# Fitting a helical minibinder to a MazG catalytic core domain

How can a small protein cover an oily surface that is edged with charges? It must bury the nonpolar side chains without leaving nearby polar groups short of partners. Here that surface belongs to the putative catalytic core domain of a MazG NTP pyrophosphohydrolase from Sphingobacterium. All structures and changes in binding below come from computation, not experiment.

Target sequence: MQELQTKIIQWADDKGILENSDPLKQLKKTFEEVTELVCALVDKNDAEIKDAIGDVNVTLNILKRLSESGKVDGSLSNSRVFMVINWIVEIFSKVSKNKDVGIDIIRAQECLSRVAQENNLTLEDCTQSVYEIISKRSGKMENGVFVKDDVPPRKPKTPRKPKEPEQ

Starting binder, 66 residues: SDEELEDLMELLDQLEELERALDEQIANIDDPDVTVEILKEIKGQVVKMINKLRSKIREIMEAQKQ

The two are predicted to dock like this:
Amino acid sequence: MQELQTKIIQWADDKGILENSDPLKQLKKTFEEVTELVCALVDKNDAEIKDAIGDVNVTLNILKRLSESGKVDGSLSNSRVFMVINWIVEIFSKVSKNKDVGIDIIRAQECLSRVAQENNLTLEDCTQSVYEIISKRSGKMENGVFVKDDVPPRKPKTPRKPKEPEQ
Amino acid sequence: SDEELEDLMELLDQLEELERALDEQIANIDDPDVTVEILKEIKGQVVKMINKLRSKIREIMEAQKQ
């Protein structure tokens, strides 16, 4: 898992995410992916559950790099998906106050691992699957979709999908 | 199943609390700009989750009446 985290951070750096994003913008993407996870779990769609778990974890790894590490304790409900959301809410509160969120991110990832386990997956497999997709996407984006688009740069205001471009 | 319904209702309650907390944060920002827009987008995701859960809970409750 540590090596995969390093590869994800390298990818994010290569894409300019680390220079051009901040914790609140990244947290918005985390909420988007958690919404997809909730929808996939309600629909019991195994492929979408795997994709959404991986997407959430990629955003959490990037958020962790954009934020400072720290230690905090907390506990609540029996629902494992709720615990992921609860930690993300705590992260949101702390980011809004410029507080350290490192331990909260680790706790969110621990809860996300339990969600994966409940669905006969591992957090590592979900994350690896998404990394393989996004790492190849940079070649595609340079070859065809956005790089060759040729249109003068416009600022995308509301990217709905956690896809390129961020800028 | 009764466990599934209870789990969904518990998650719904927590998301509704989050929506209220987000509404309070949005209302308390005196000089809104990019931060307010991000908060509204996050609230939009929370509302989407709430609506998904309400729809599923209603579906389960209707099936249990049969």

The binder's first helix lies along target Phe82, Ile85, Val89 and Phe92. Its second follows the target helix running from Leu24 to Asp43. The starting design is the first lead, and each variant is built from, and compared with, the current lead.

## Variant 1

V34E + I38T is computed to be favorable. Both edits lie in the second helix. Binder Val34 has no steady contact, whereas Glu34 forms a salt bridge with target Lys25. The smaller Thr38 gives up packing on that lysine but still meets target Leu24 and Lys28. Polar groups plausibly suit this charged edge, though neither edit is isolated. The pair becomes the current lead.

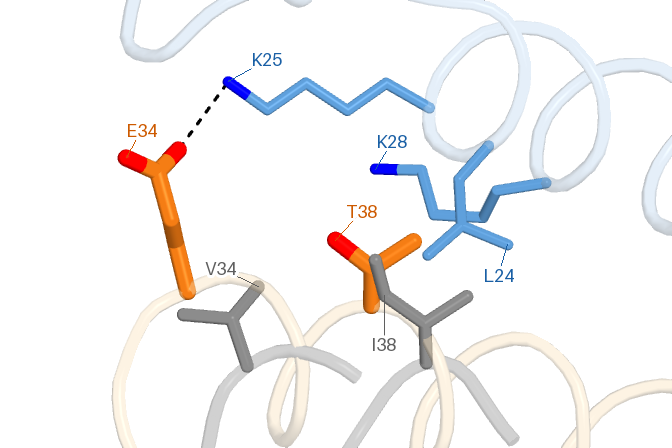
I38T and V34E beside target Leu24, Lys25 and Lys28, with old side chains gray, new ones orange and target residues blue. These views use one predicted model apiece and draw its polar contacts as dashes; a bond that most other predictions lack is treated as absent in the text.

## Variant 2

For E4D + E41L + I42S, the computed effect is strongly unfavorable. No reliable binding pose emerges. In the lead, binder Glu41 pairs with target Lys28, and Ile42 nestles against target Lys28, Phe31 and Phe92. Losing both a charge and central nonpolar bulk probably matters more than shortening the peripheral Glu4.

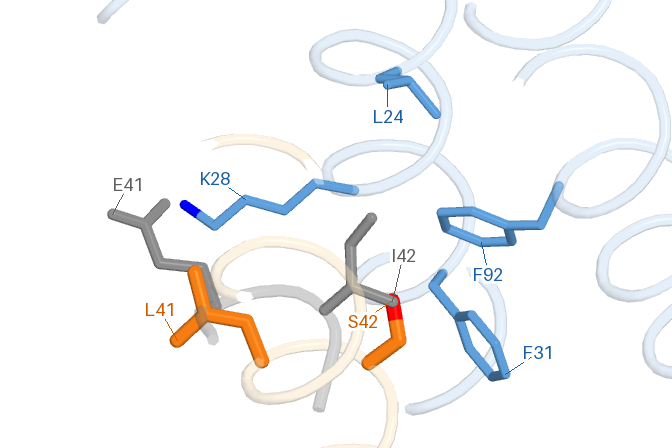
I42S and E41L near target Leu24, Lys28, Phe31 and Phe92.

## Variant 3

L15I is computed to be unfavorable. In the first helix, Leu15 only grazes target Ile85, while isoleucine packs against it, so the contacts do not explain the result. Isoleucine's branching near the backbone may suit the helix less well.

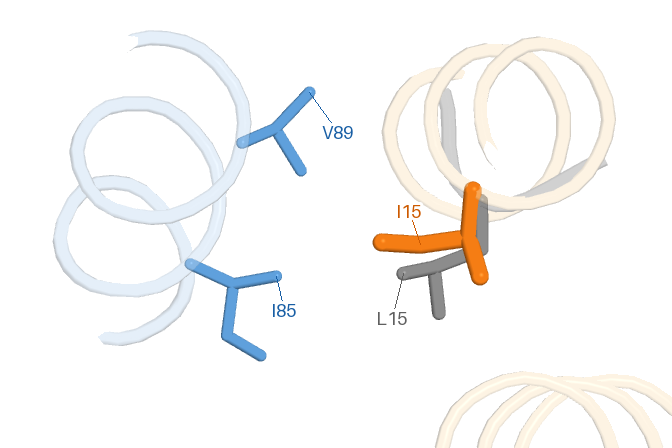
L15I beside target Ile85 and Val89.

## Variant 4

L11M + L18Q + M49I is computed to be highly unfavorable. Binder Met11 retains target Phe82 and Ile85, but polar Gln18 loses target Phe31 and Phe92, and the shorter Ile49 no longer reaches target Val34. Thinner nonpolar coverage is a likely cause.

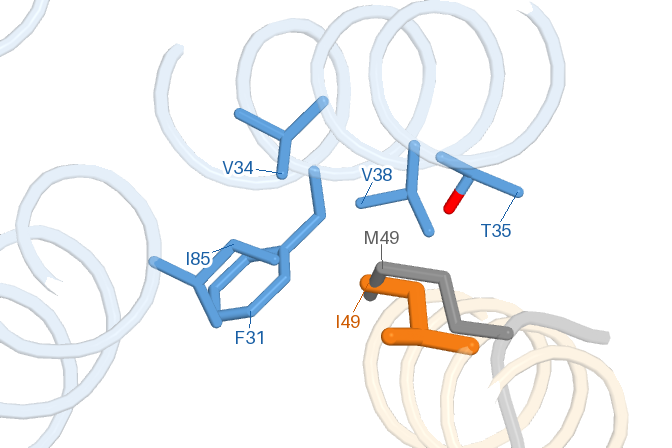
M49I among target Phe31, Val34, Thr35, Val38 and Ile85.

## Variant 5

The computed result of Q14E + L39Y is unfavorable. Binder Glu14 gains a salt bridge with target Arg80, while Tyr39 keeps target Phe92 but loses Leu24. The binder shifts, pulling its Leu18 off target Phe31 and its Leu22 off target Phe92. The new ion pair apparently cannot repay the lost packing.

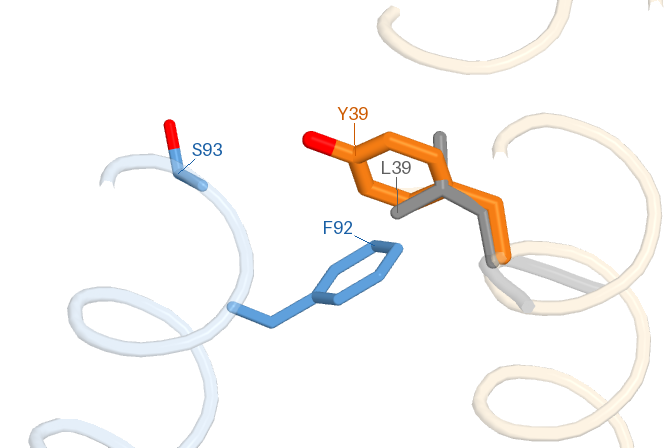
L39Y near target Phe92 and Ser93, with the old binder laid onto the new pose.

## Variant 6

L15R is computed to carry a large penalty. The arginine packs against target Ile85, but binder Leu11 loses its hold on that residue. A charged group is probably costly in such nonpolar surroundings.

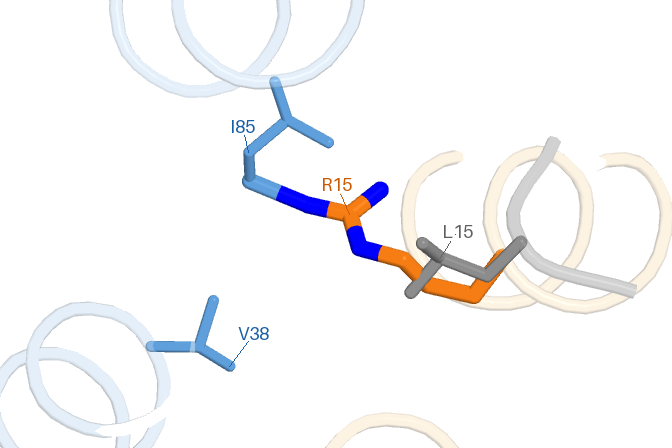
L15R beside target Val38 and Ile85.

## Variant 7

Q25Y + I42D is computed to be very unfavorable, leaving no dependable pose. Tyrosine replaces binder Gln25, which packs on target Phe92 and hydrogen-bonds to target Ser96. Aspartate would put a charge between target Phe31 and Phe92, likely the greater problem.

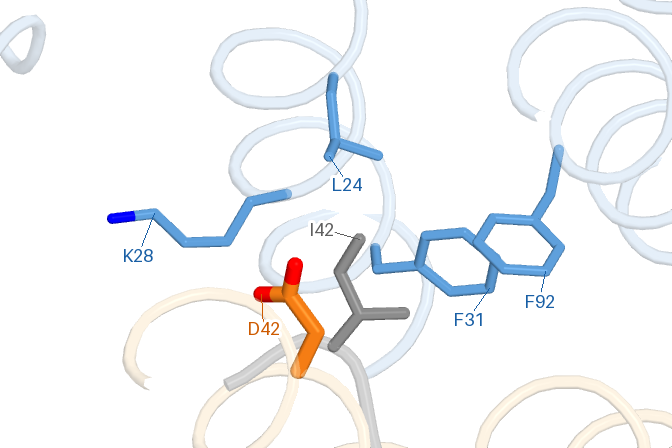
I42D near target Leu24, Lys28, Phe31 and Phe92, with the variant laid onto the earlier design's pose.

## Variant 8

On its own, L8K is computed to be strongly unfavorable. Binder Leu8 rests on target Phe82, whereas lysine leaves that ring and merely brushes target Val42. Even this early turn of the first helix seems to need nonpolar packing.

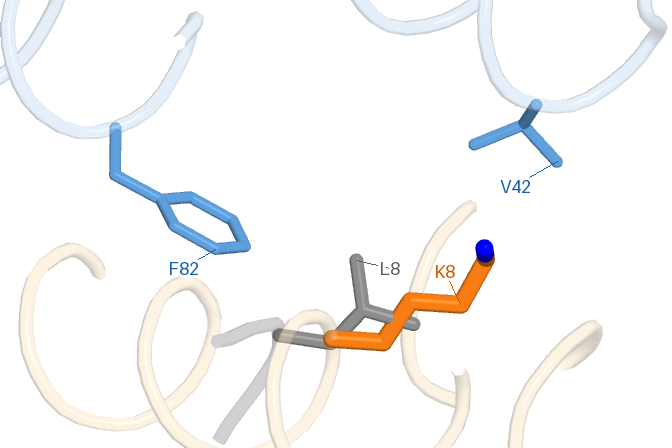
L8K with target Val42 and Phe82.

## Variant 9

T35D + L39Y is computed to be roughly neutral. Binder Asp35, like the threonine before it, hardly meets the target, and Tyr39 preserves leucine's contacts with target Leu24 and Phe92. Binder Gln14 gains a hydrogen bond to target Asn86, while binder Gln25 and Glu34 lose their polar links. The lead is unchanged.

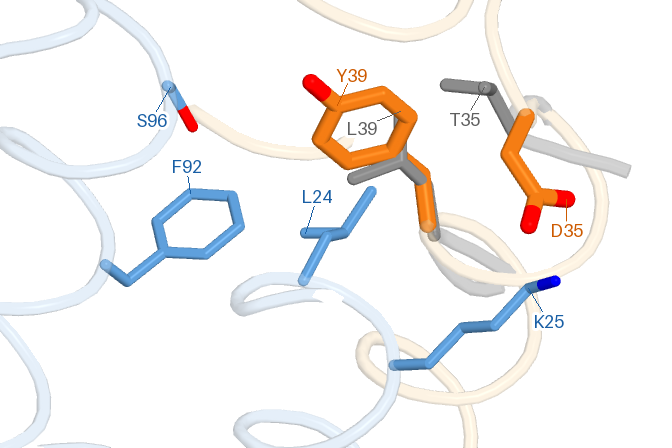
L39Y and T35D near target Leu24, Lys25, Phe92 and Ser96.

## Variant 10

L12A + Q25E + V36A makes little computed difference. Binder positions 12 and 36 have no steady target contact before or after. Glu25 abandons target Phe92 and Ser96, suggesting that glutamine's contacts there are dispensable. These edits are not kept.

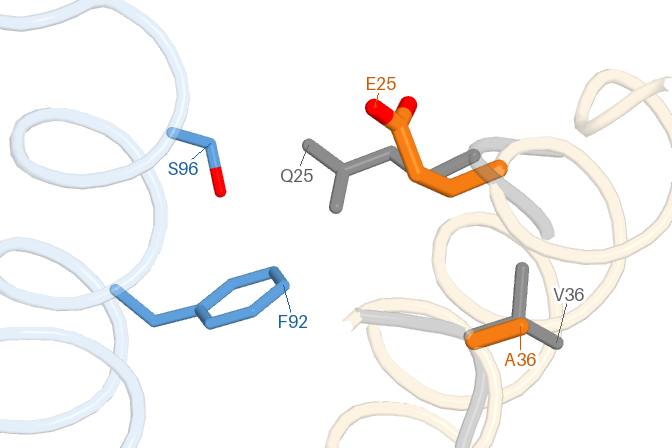
Q25E and V36A, shown with target Phe92 and Ser96.

## Variant 11

E3D + L11F + I42Y is computed to be highly unfavorable. The binder finds no convincing pose, so new contacts cannot be assigned. Its position 3 lies off the interface, while the other edits enlarge packed side chains. Tyr42 may be too bulky for the space between target Phe31 and Phe92.

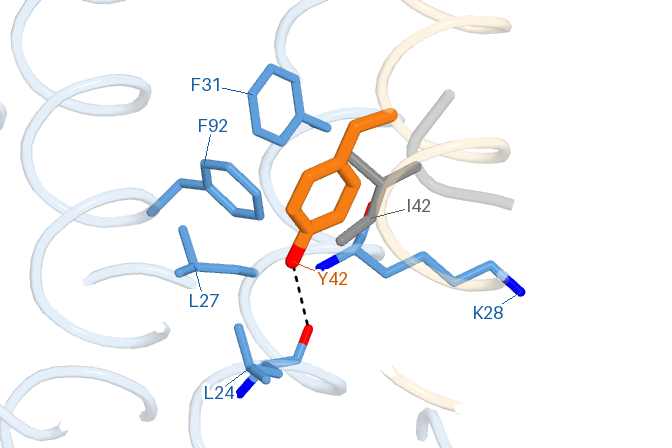
I42Y among target Leu24, Leu27, Lys28, Phe31 and Phe92.

## Variant 12

The computed effect of A21E + L22I + L39Y is favorable. All three binder positions now meet target Phe92: Glu21 reaches a ring that alanine misses, and Ile22 preserves leucine's contact. Tyr39 also hydrogen-bonds to target Ser96, replacing binder Gln25 as its partner. Fuller enclosure of the ring may explain the gain, but no single edit can be credited. This becomes the current lead.

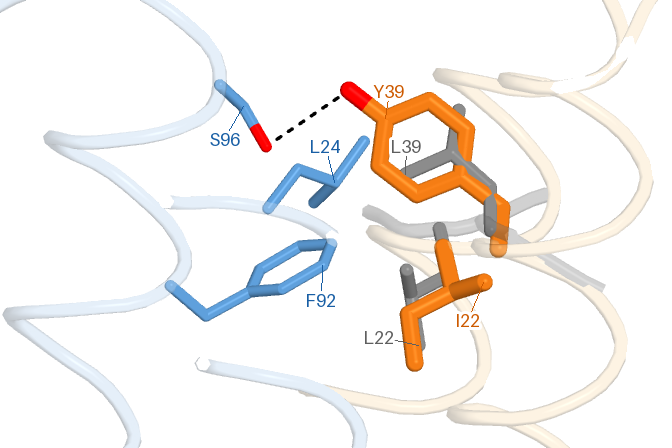
L39Y and L22I beside target Leu24, Phe92 and Ser96.

## Variant 13

L11F is computed to be favorable. Binder Leu11 contacts target Phe82 and Ile85, and the broader ring extends this to target Arg80 and Met83. The added packing apparently outweighs lost hydrogen bonds to target Asn86 and Ser96. The edit joins the current lead, and its success here points to I42Y as the likelier trouble in variant 11.

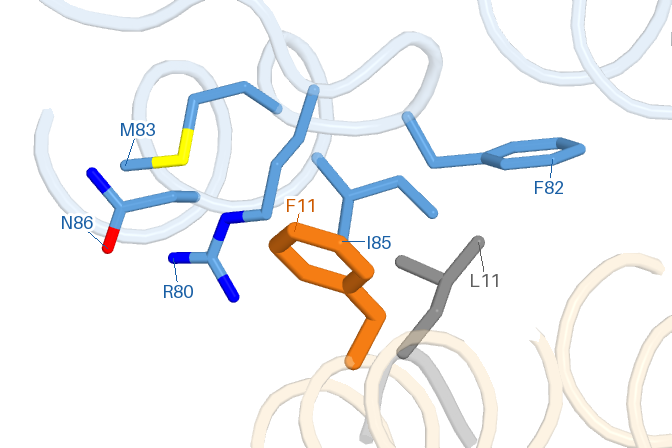
L11F against target Arg80, Phe82, Met83, Ile85 and Asn86.

## Variant 14

E37R + E41L is computed to be sharply unfavorable. Binder position 37 makes no steady contact either way. Leu41 still packs on target Lys28 but cannot form a salt bridge, and the pose shifts, separating binder Asp7 and Glu10 from target Arg80. Removing negative charge near the target's lysines may be responsible.

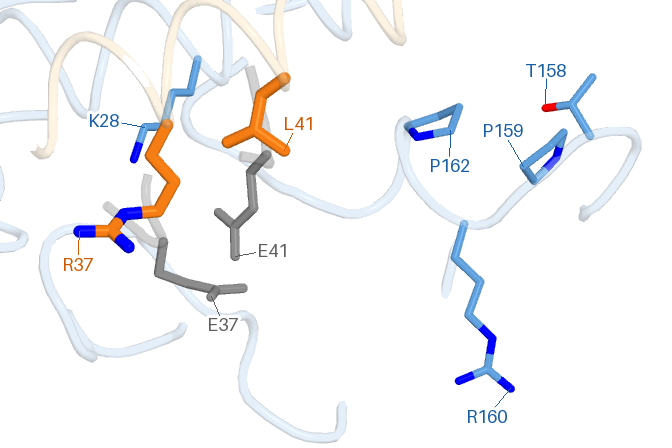
E41L and E37R, shown with target Lys28, Thr158, Pro159, Arg160 and Pro162.

## Variant 15

For E10D + I22K + Q45S, the computed change is large and unfavorable. The shorter binder Asp10 loses the salt bridge to target Arg80, and Lys22 brings a charge against target Phe92. Ser45 keeps a backbone hydrogen bond with target Thr35 but loses glutamine's other bond to it and its packing on target Glu32. The pose moves, and any of these edits could contribute.

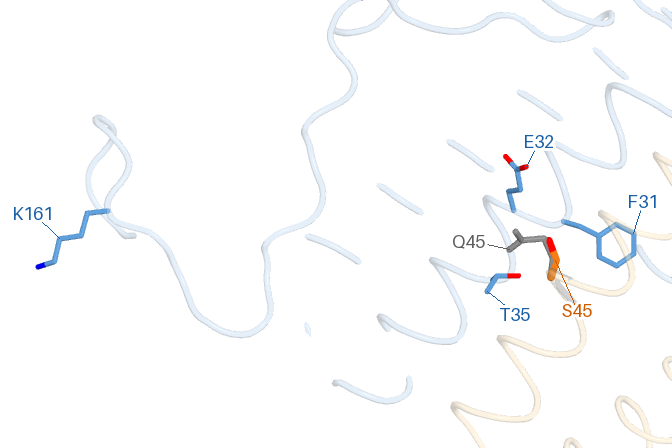
Q45S near target Phe31, Glu32, Thr35 and Lys161.

## Variant 16

L18A is computed to be unfavorable. Binder Leu18 spans target Phe31, Val89 and Phe92, whereas alanine reaches only the valine. This single edit supports the inference from variant 4 that both rings need nonpolar bulk here.

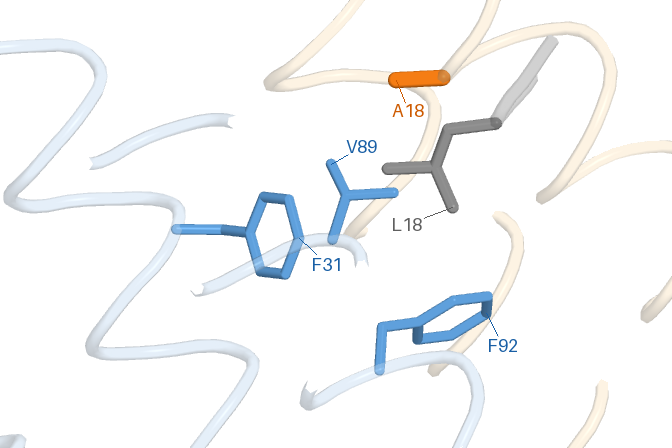
L18A facing target Phe31, Val89 and Phe92.

## Variant 17

I22V + I42F + L53A is computed to be very unfavorable, and the pose becomes uncertain. The edits trim binder Ile22 beside target Phe92, remove the light contacts of binder Leu53 and enlarge position 42. Phenylalanine is nonpolar, so if it is the cause, shape matters there as well as polarity.

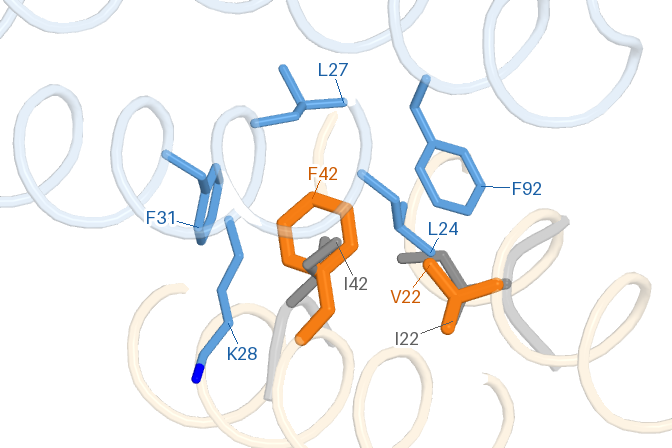
I42F and I22V near target Leu24, Leu27, Lys28, Phe31 and Phe92.

## Variant 18

Q25N + T38V + Q45I is computed to be strongly unfavorable. Binder Asn25 trades target Phe92 for a hydrogen bond to target Ser96, and Val38 exchanges target Lys28 for Lys25. Ile45 retains packing on target Phe31 and Glu32 but loses the hydrogen bonds to target Thr35, a plausible source of the penalty.

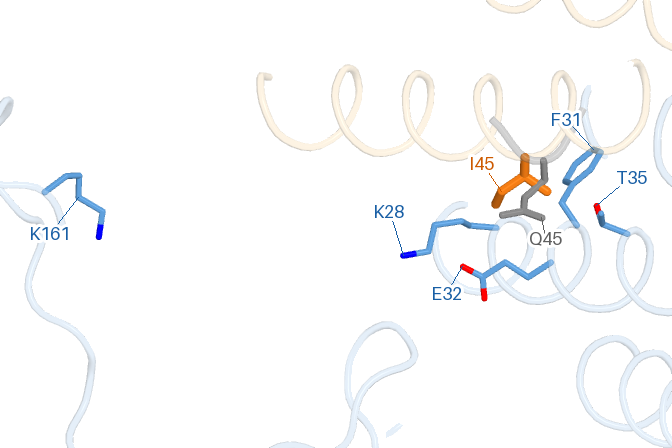
Q45I near target Lys28, Phe31, Glu32, Thr35 and Lys161.

## Variant 19

The computed outcome of L15K + E21F is highly unfavorable. Binder Phe21 adds target Ser93 to the existing contact with Phe92, but Lys15 leaves target Ile85, and binder Leu8 loses target Phe82. The precedent of L15R makes the lysine the likelier cause.

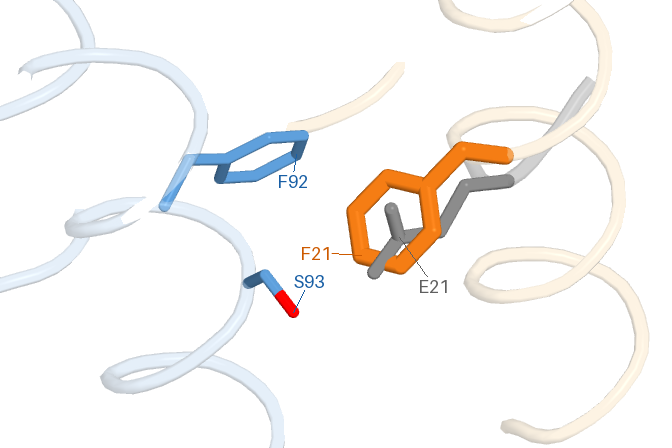
E21F beside target Phe92 and Ser93.

## What this target wants from a binder

The best design is variant 13, carrying L11F + A21E + L22I + V34E + I38T + L39Y. It has a confidently modelled interface and is computed to be far more favorable than the start.

Final sequence: SDEELEDLMEFLDQLEELEREIDEQIANIDDPDETVETYKEIKGQVVKMINKLRSKIREIMEAQKQ

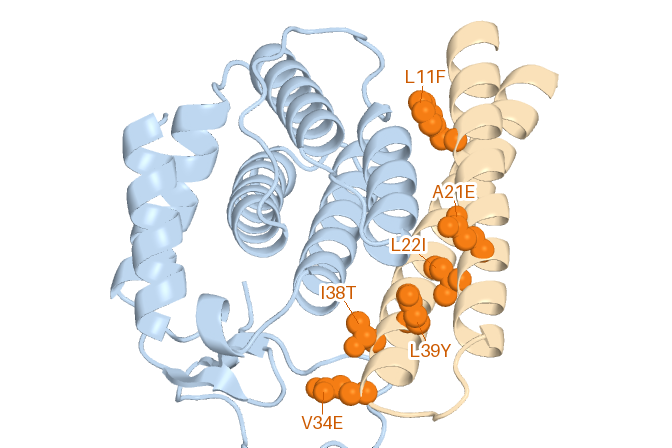
The final complex, with the target pale blue, the binder pale orange and side chains that differ from the start as orange spheres.

The predictions favor a closely fitted nonpolar center. Single edits support binder Leu8 and Phe11 at the target's Phe82 loop, Leu15 by target Ile85, and Leu18 across target Phe31 and Phe92. Binder Ile42 also appears central, since every variant replacing it loses a reliable pose, although each carries other edits. Binder Glu21, Ile22 and Tyr39 surround target Phe92, and Met49 reaches target Val34.

Around this center, the predictions favor polar side chains long enough to reach their partners, on evidence from combined edits. Binder Glu34 and Glu41 pair with target Lys25 and Lys28, Asp7 and Glu10 pair with target Arg80, and Gln45 hydrogen-bonds to target Thr35.

The models argue against positive charge at binder positions 8 and 15, against shrinking Leu18, and against polar or aromatic replacements for Ile42. They also disfavor gaining a salt bridge at the rim while losing packing on the target's central phenylalanines.